# Tuning a minibinder against HdeB, side chain by side chain

A tryptophan anchors this site on the acid stress chaperone HdeB from unclassified Alphaproteobacteria. It sits in a largely hydrophobic helix that leads into an acidic loop, and an 85-residue minibinder covers the area with its second and third helices.

Target sequence: MLWRRMILGALATPLMTVGSAFAQIVDMRTVTCNDFIGFKRESAFAIIMWLDAYYQDEDDPPIIDFEKIRKKAARLTVYCNQNPTHSLTTGAERIMAGK

Starting binder: DEEHKRAVEEILAQAQGLVEEAKKNGPTLGLIFDYGQLFFYAYELMQQAEALQSPEKPETVKYVMDALNDMYVDFKKLIAAWKRQ

Here is the predicted structure of the unmutated complex.
């Protein structure tokens, strides 16, 4: 039992691969707004955190503001509902990079 | 309390492994999103710790939040390195 589970896990079943849903994304520009709306909670969270960090300067203070991130995520969601065929990065550039 | 701290430490160890891999081989988009999923799990642990803590034991939430902040610093570094490639 344990040996078989360890082997299946170690042999990279799709559920055990480090790249679960995201291992298949090699270019962020291939993700559409419609795709984003359909993502599971953990996947959507990872993308939002990536987008938030992507548009910050490396020298910016490493301050995480979950409330600000949540507001930007909501605005991106509104954008994506209105523009399902747009790439996610198009919406993110306007909303996550916004000053 | 101790179970949450131990779970966070395991997450941090896995996250550090991804950081070391990125230093040797350069970050990939897949590596960055794997890191993001670990960050999600740490965030879930923080929410669990907040729901379970008594007022006299706030240090578990602080410990998990400090871990989240440390992970965020490394996450930004991974993304910055990926952009420079």
């Amino acid at each position: 039992m344990l040996w078989r589970r360890m082997i299946l896990g170690a042999l990279a079943t799709p559920l055990m691969t480090v790249g679960s849903a995201f291992a298949q994304i090699v270019d962020m520009r291939t993700v559409t707004c419609n795709d984003f709306i359909g993502f599971k909670r953990e996947s959507a969270f990872a993308i939002i955190m990536w987008l938030d960090a992507y548009y910050q300067d490396e020298d910016d203070p490493p301050i995480i503001d979950f409330e600000k991130i949540r507001k930007k995520a909501a605005r991106l969601t509104v954008y994506c509902n209105q523009n399902p065929t747009h790439s996610l990065t198009t919406g993110a550039e306007r909303i996550m990079a916004g000053k | 309390d101790e179970e949450h701290k131990r779970a966070v430490e395991e997450i941090l160890a896995q996250a550090q492994g991804l950081v070391e891999e990125a230093k040797k081989n350069g970050p990939t988009l897949g590596l960055i999103f794997d890191y993001g999923q670990l960050f999600f799990y740490a965030y879930e642990l923080m929410q669990q710790a907040e729901a379970l803590q008594s007022p006299e034991k706030p240090e578990t939430v602080k410990y998990v939040m400090d871990a989240l902040n440390d992970m965020y610093v490394d996450f930004k570094k991974l993304i910055a390195a990926w952009k420079r490639q």

All structures and binding effects here are computed, and only experiments could confirm them.

That tryptophan, target W50, starts out surrounded by binder L29, I32, F33, F75, I79 and W82. Mutations are always in the binder, and each mutant is compared with the parent sequence, meaning the best design so far.

## I32K/D34M/F39L/I79D

Predicted affinity for I32K/D34M/F39L/I79D is severely compromised. In the parent, I32 and I79 touch target W50, D34 meets target V18, and F39 lies against target F45, M49 and I64. The mutant cannot be placed reliably. Putting charges beside the tryptophan is a plausible cause, though no mutation is isolated.

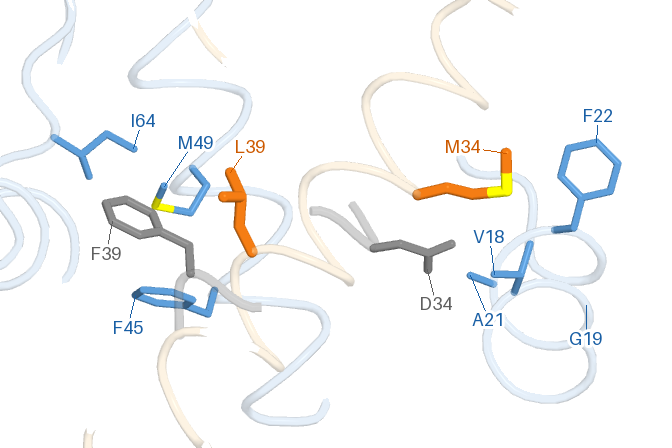
F39L and D34M near target V18, F45 and M49, with old side chains gray, new ones orange and target residues blue. Each close-up shows one of several predicted models, with close polar atoms joined by dashes; only those that persist from model to model count as bonds in the text.

## K76R

If K76R were made, binding would probably improve. On helix 3, lysine hydrogen-bonds to target Q56 and the D60 backbone. Arginine keeps both, adds the target's D57 backbone, and rests against A53 and Q56. Its broad guanidinium group likely suits the loop's carbonyls. K76R is carried forward.

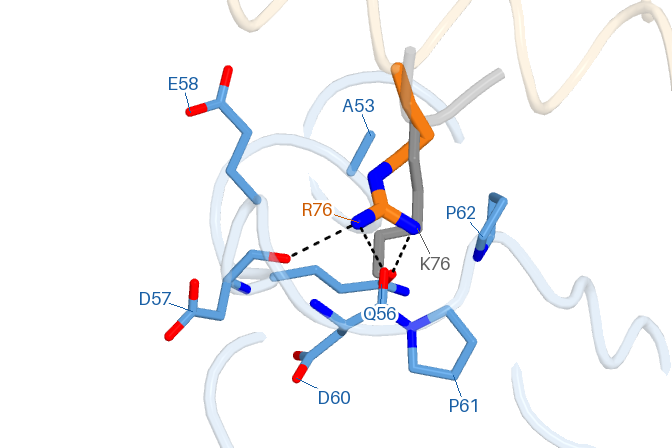
K76R beside target Q56, D57 and D60.

## F33L

In summary, F33L is a predicted improvement. On helix 2, leucine touches the same target residues as phenylalanine: F22, M28, A46, I47 and W50. The contacts offer no clear explanation, though a smaller hydrophobe may fit more comfortably. F33L joins the parent sequence.

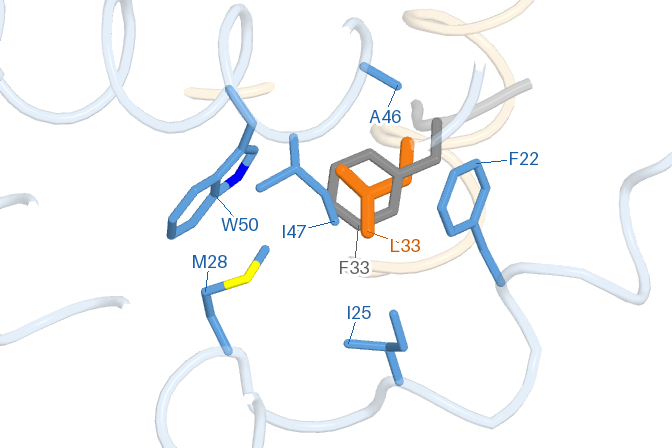
F33L among target F22, M28, I47 and W50.

## E10I/L33W/Q37V/R76H

Put simply, E10I/L33W/Q37V/R76H is expected to make the binder stick far less tightly. The binder shifts, and W33 loses target F22, M28, A46 and W50, suggesting it is too bulky. V37 gives up a hydrogen bond to target S43, and H76 touches target A53 without bonding to the loop. Position 10 stays off the interface. The blame may be shared.

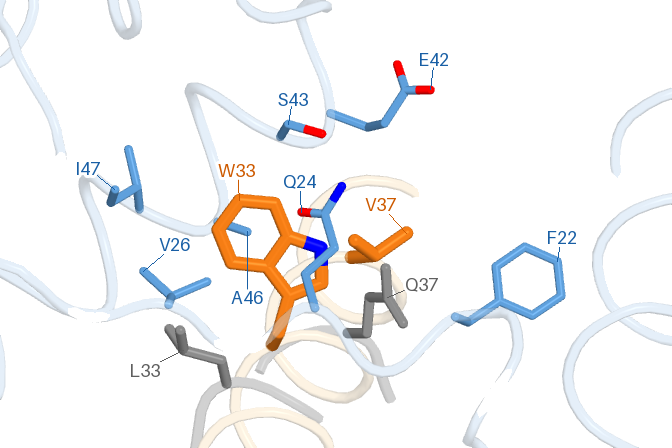
L33W and Q37V near target F22, V26, S43 and I47.

## N69Q

With N69Q, the modelled grip is about the same. Asparagine on helix 3 grazes target I64, and the longer glutamine also reaches P62 and I63, but only lightly. The parent keeps N69.

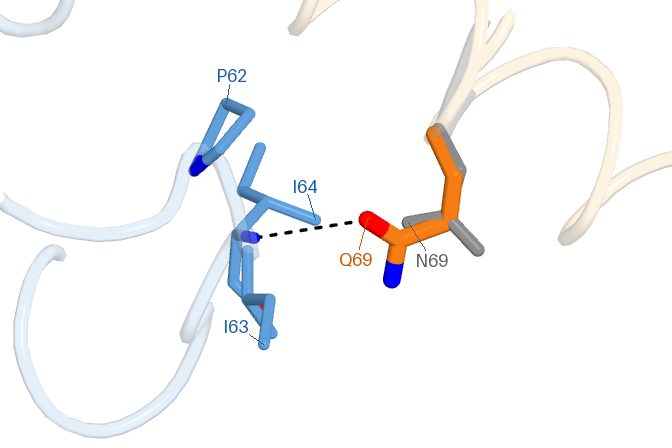
N69Q beside target P62, I63 and I64.

## I11Y/L33Y/F39I/Y72W

Computed affinity for I11Y/L33Y/F39I/Y72W is badly compromised. Y33 hydrogen-bonds to target S43 but abandons most of leucine's hydrophobic partners, and I39 retains only target M49. W72 loses tyrosine's hydrogen bond to target Q56 and its contact with P62 and I63. Position 11 has no lasting contact either way. Several losses probably add up.

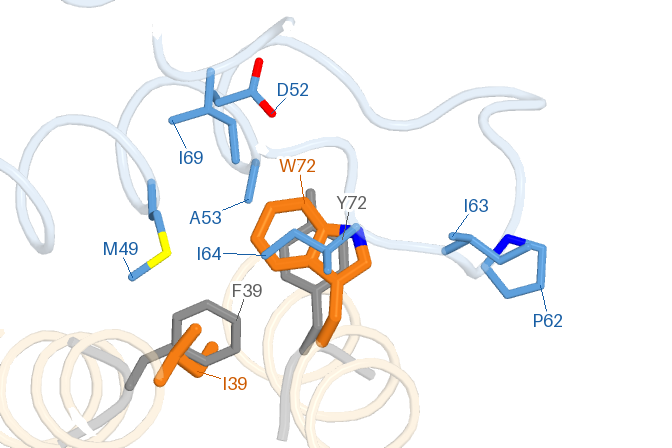
Y72W and F39I near target M49, A53 and I64.

## K83V

If K83V were made, binding would probably be much weaker. Near the end of helix 3, lysine lies against target Y54 and hydrogen-bonds to its backbone. Valine keeps the contact but has no side-chain donor, which suggests that the bond matters greatly.

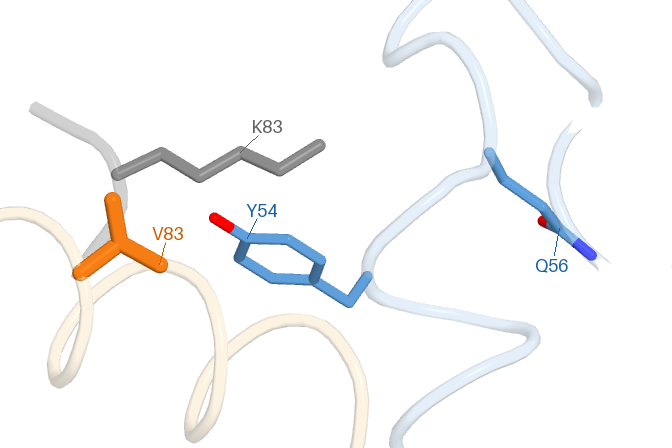
K83V beside target Y54 and Q56.

## F39M

F39M amounts to a predicted improvement. Phenylalanine on helix 2 presses against target F45, M49, I64 and F66, whereas methionine only brushes the first three. Binder Y41 also picks up target E42. Lighter contact does not readily explain the gain, but a flexible, unbranched chain may relieve crowding. F39M is kept.

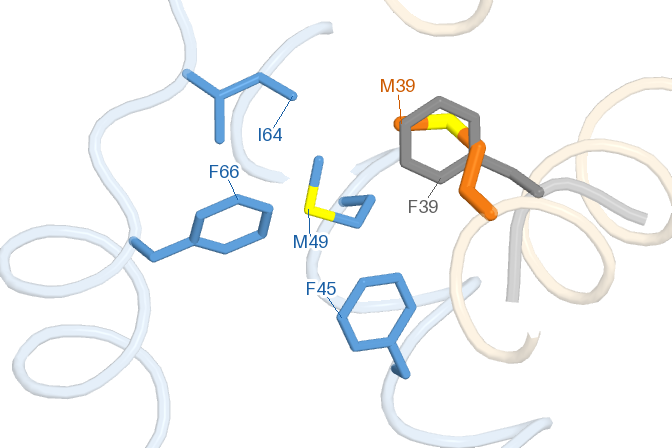
F39M among target F45, M49, I64 and F66.

## Q37V/F75L/I79V/A81V

Put simply, Q37V/F75L/I79V/A81V is predicted to leave the binder sticking much as before. V37 keeps target F22 and E42 without the S43 bond. L75 and V79 both leave target W50 and reach A53, while position 81 makes no steady contact. New contacts with target F66 may offset the losses. The parent is unchanged.

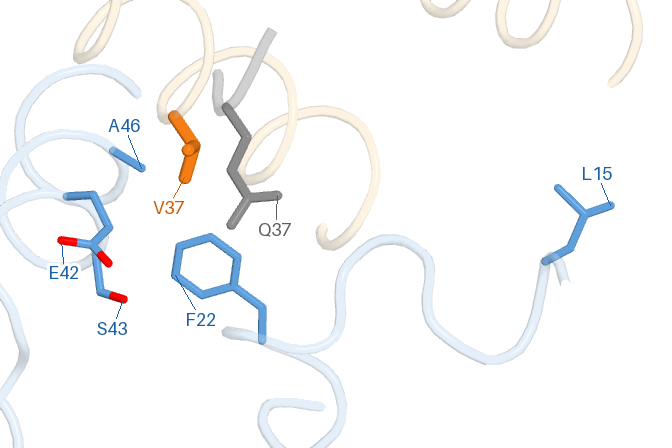
Q37V near target F22, E42 and S43.

## Q14Y

With Q14Y, the binder is expected to grip about as well. Neither side chain at this helix 1 position holds on to the target, so the aromatic ring apparently has little to add. Q14 stays.

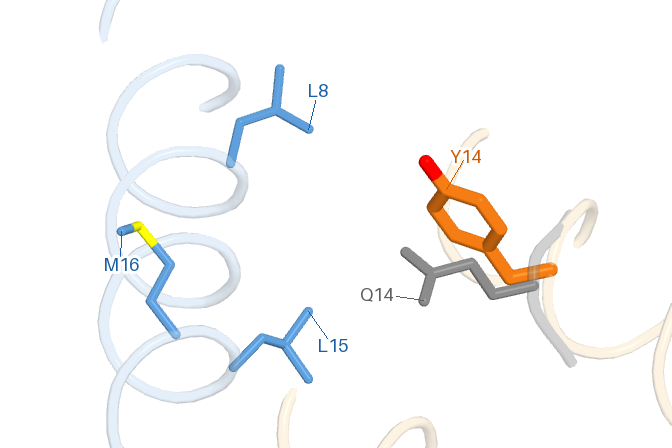
Q14Y with target L8, L15 and M16.

## F75L

Predicted affinity for F75L is essentially unaltered. This helix 3 position keeps target M49 and trades W50 for A53, apparently an even hydrophobic exchange. The parent retains F75.

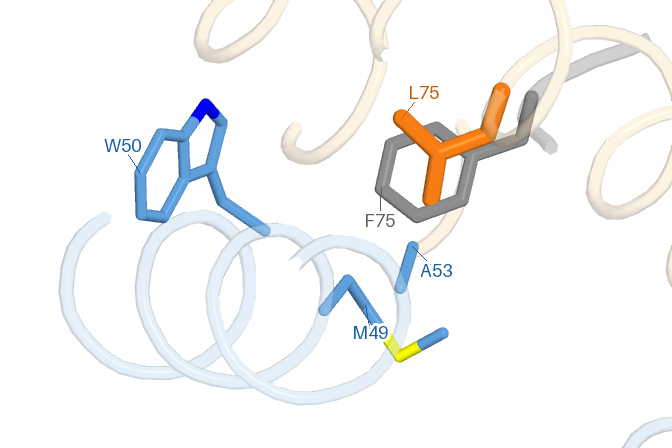
F75L beside target M49, W50 and A53.

## F40H

If F40H were made, modelled binding would hardly move. Both rings reach from helix 2 to target R41, E42 and F45, and this partly charged patch seems to tolerate the more polar one. F40 stays.

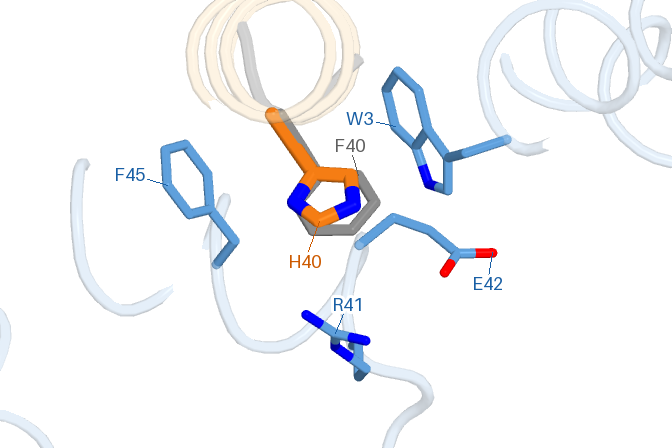
F40H near target R41, E42 and F45.

## R76I

The computed verdict on R76I is a setback. Isoleucine touches only target A53, giving up arginine's hydrogen bonds to target Q56 and the D57, D60 and P61 backbone. Binder A80 and R84 also lose target E58. The loop appears to need a long hydrogen-bond donor here.

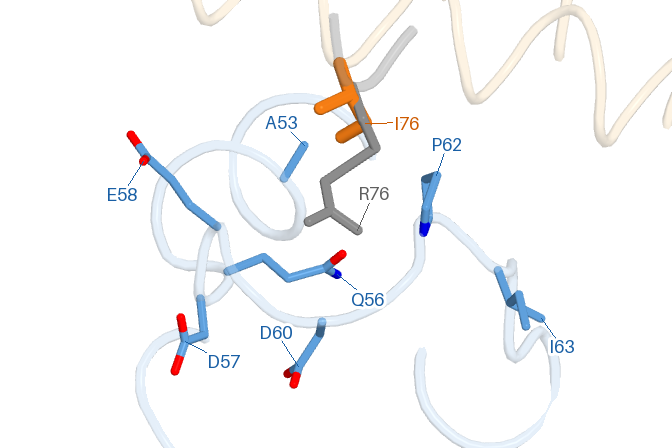
R76I beside target A53, Q56, D57 and D60.

## R84K

In plain terms, the R84K mutant is expected to stick about as tightly as its parent. Arginine at the end of helix 3 forms a salt bridge with target E58, which lysine merely skims. R84 stays.

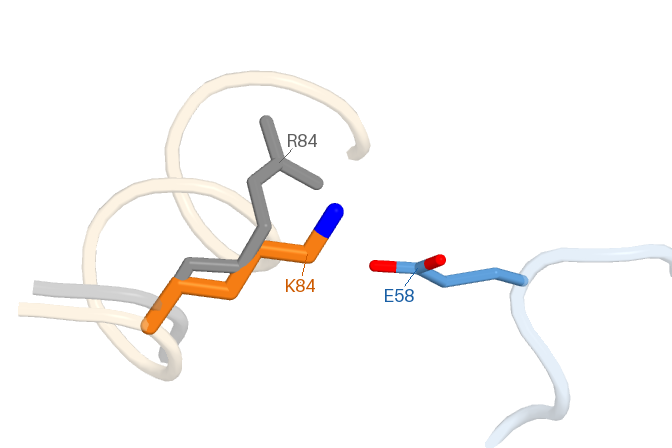
R84K beside target E58.

## R84S

With R84S, the predicted grip is about the same. Serine removes both the charge and the contact with target E58. The salt bridge evidently contributes little, perhaps because water competes for it. The parent again stands.

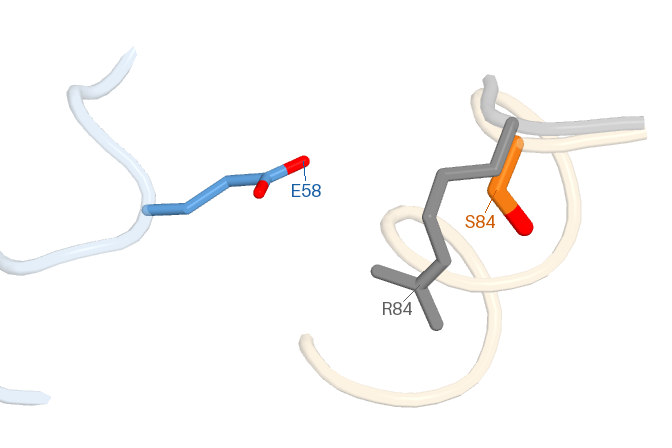
R84S with target E58.

## Q37V/M46L/N69Q/F75L

Predicted affinity for Q37V/M46L/N69Q/F75L is improved. V37 drops the bond to target S43 but adds V18 to its contacts with F22 and E42. On helix 2, L46 reaches target F66, where methionine had no steady partner. Q69 now hydrogen-bonds to the target backbone at P62 and I64, and L75 meets target M49 and A53.

N69Q and F75L are each neutral alone, and Q37V appears in a neutral combination. M46L is never tested alone, so the gain could come from it or from cooperation among the mutations. All four are carried forward.

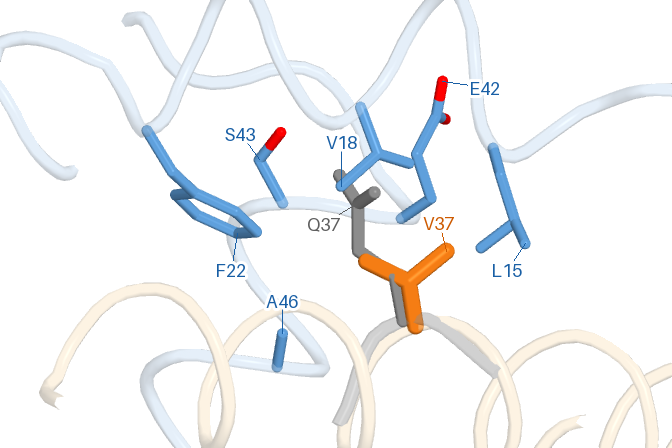
Q37V among target V18, F22, E42 and S43.

## F40Y

If F40Y were made, binding would be expected to stay much the same. Tyrosine keeps target R41, E42 and F45, and its hydroxyl finds no new bond. The parent keeps F40.

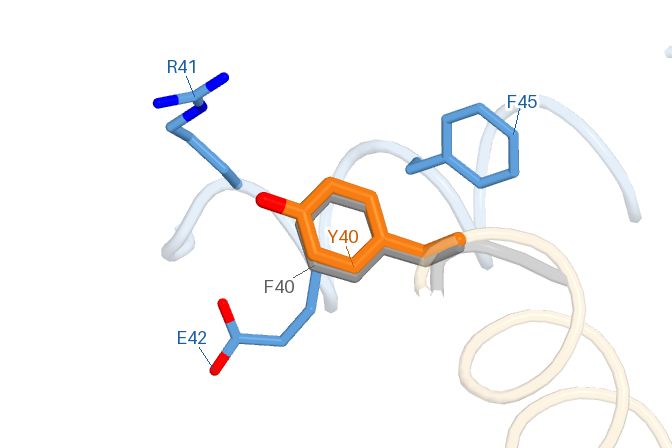
F40Y beside target R41, E42 and F45.

## L29M/D34V/L46R/R76F

Overall, L29M/D34V/L46R/R76F is a predicted setback. M29 keeps leucine's partners, and V34 settles against target L15 and V18, where aspartate made only glancing contact nearby. However, R46 loses target F66, and F76 lies along the acidic loop without arginine's backbone bonds. Those losses are the likeliest causes, although this mutant cannot separate them.

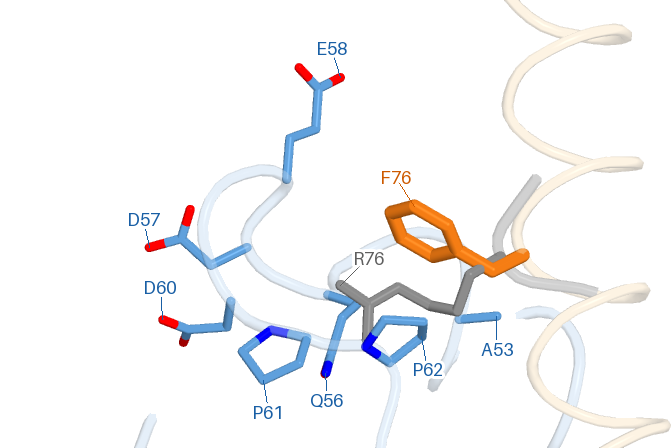
R76F near target Q56, E58 and P62.

## What this target wants

The best design carries F33L/Q37V/F39M/M46L/N69Q/F75L/K76R. It is predicted to bind far better than the start, with a confidently modelled interface.

Final binder: DEEHKRAVEEILAQAQGLVEEAKKNGPTLGLILDYGVLMFYAYELLQQAEALQSPEKPETVKYVMDALQDMYVDLRKLIAAWKRQ

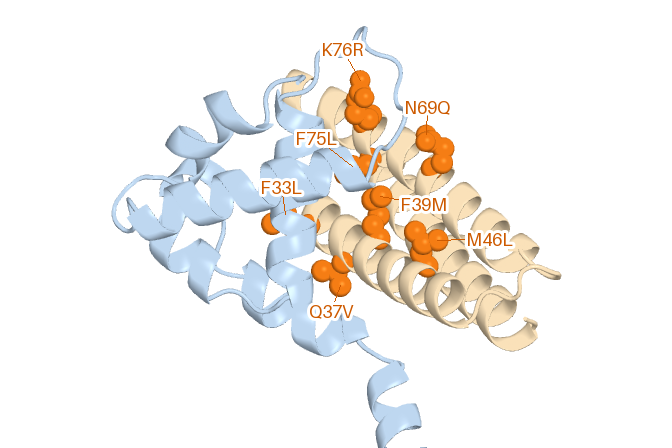
The final complex, with the target pale blue, the binder pale orange and side chains that differ from the start as orange spheres.

The predictions favor hydrophobic cover for target W50 from binder L29, I32, L33, I79 and W82. Binder M39, Y72 and L75 cover target M49, while binder Y43, L46, M65 and L68 gather around target F66. Moderate size seems to help, since leucine at 33 and methionine at 39 each outperform phenylalanine.

They also favor long donors that reach the target's backbone: arginine at 76, lysine at 83 and, in combination, glutamine at 69. Binder Y72 adds a hydrogen bond to target D52. Binder positions 14, 40 and 84 tolerate the replacements tried.

The clearest thing to avoid is a hydrophobic replacement at binder position 76 or 83. On the weaker evidence of combined mutations, the predictions also discourage charges at 32, 46 and 79, large rings at 33, and tryptophan at 72.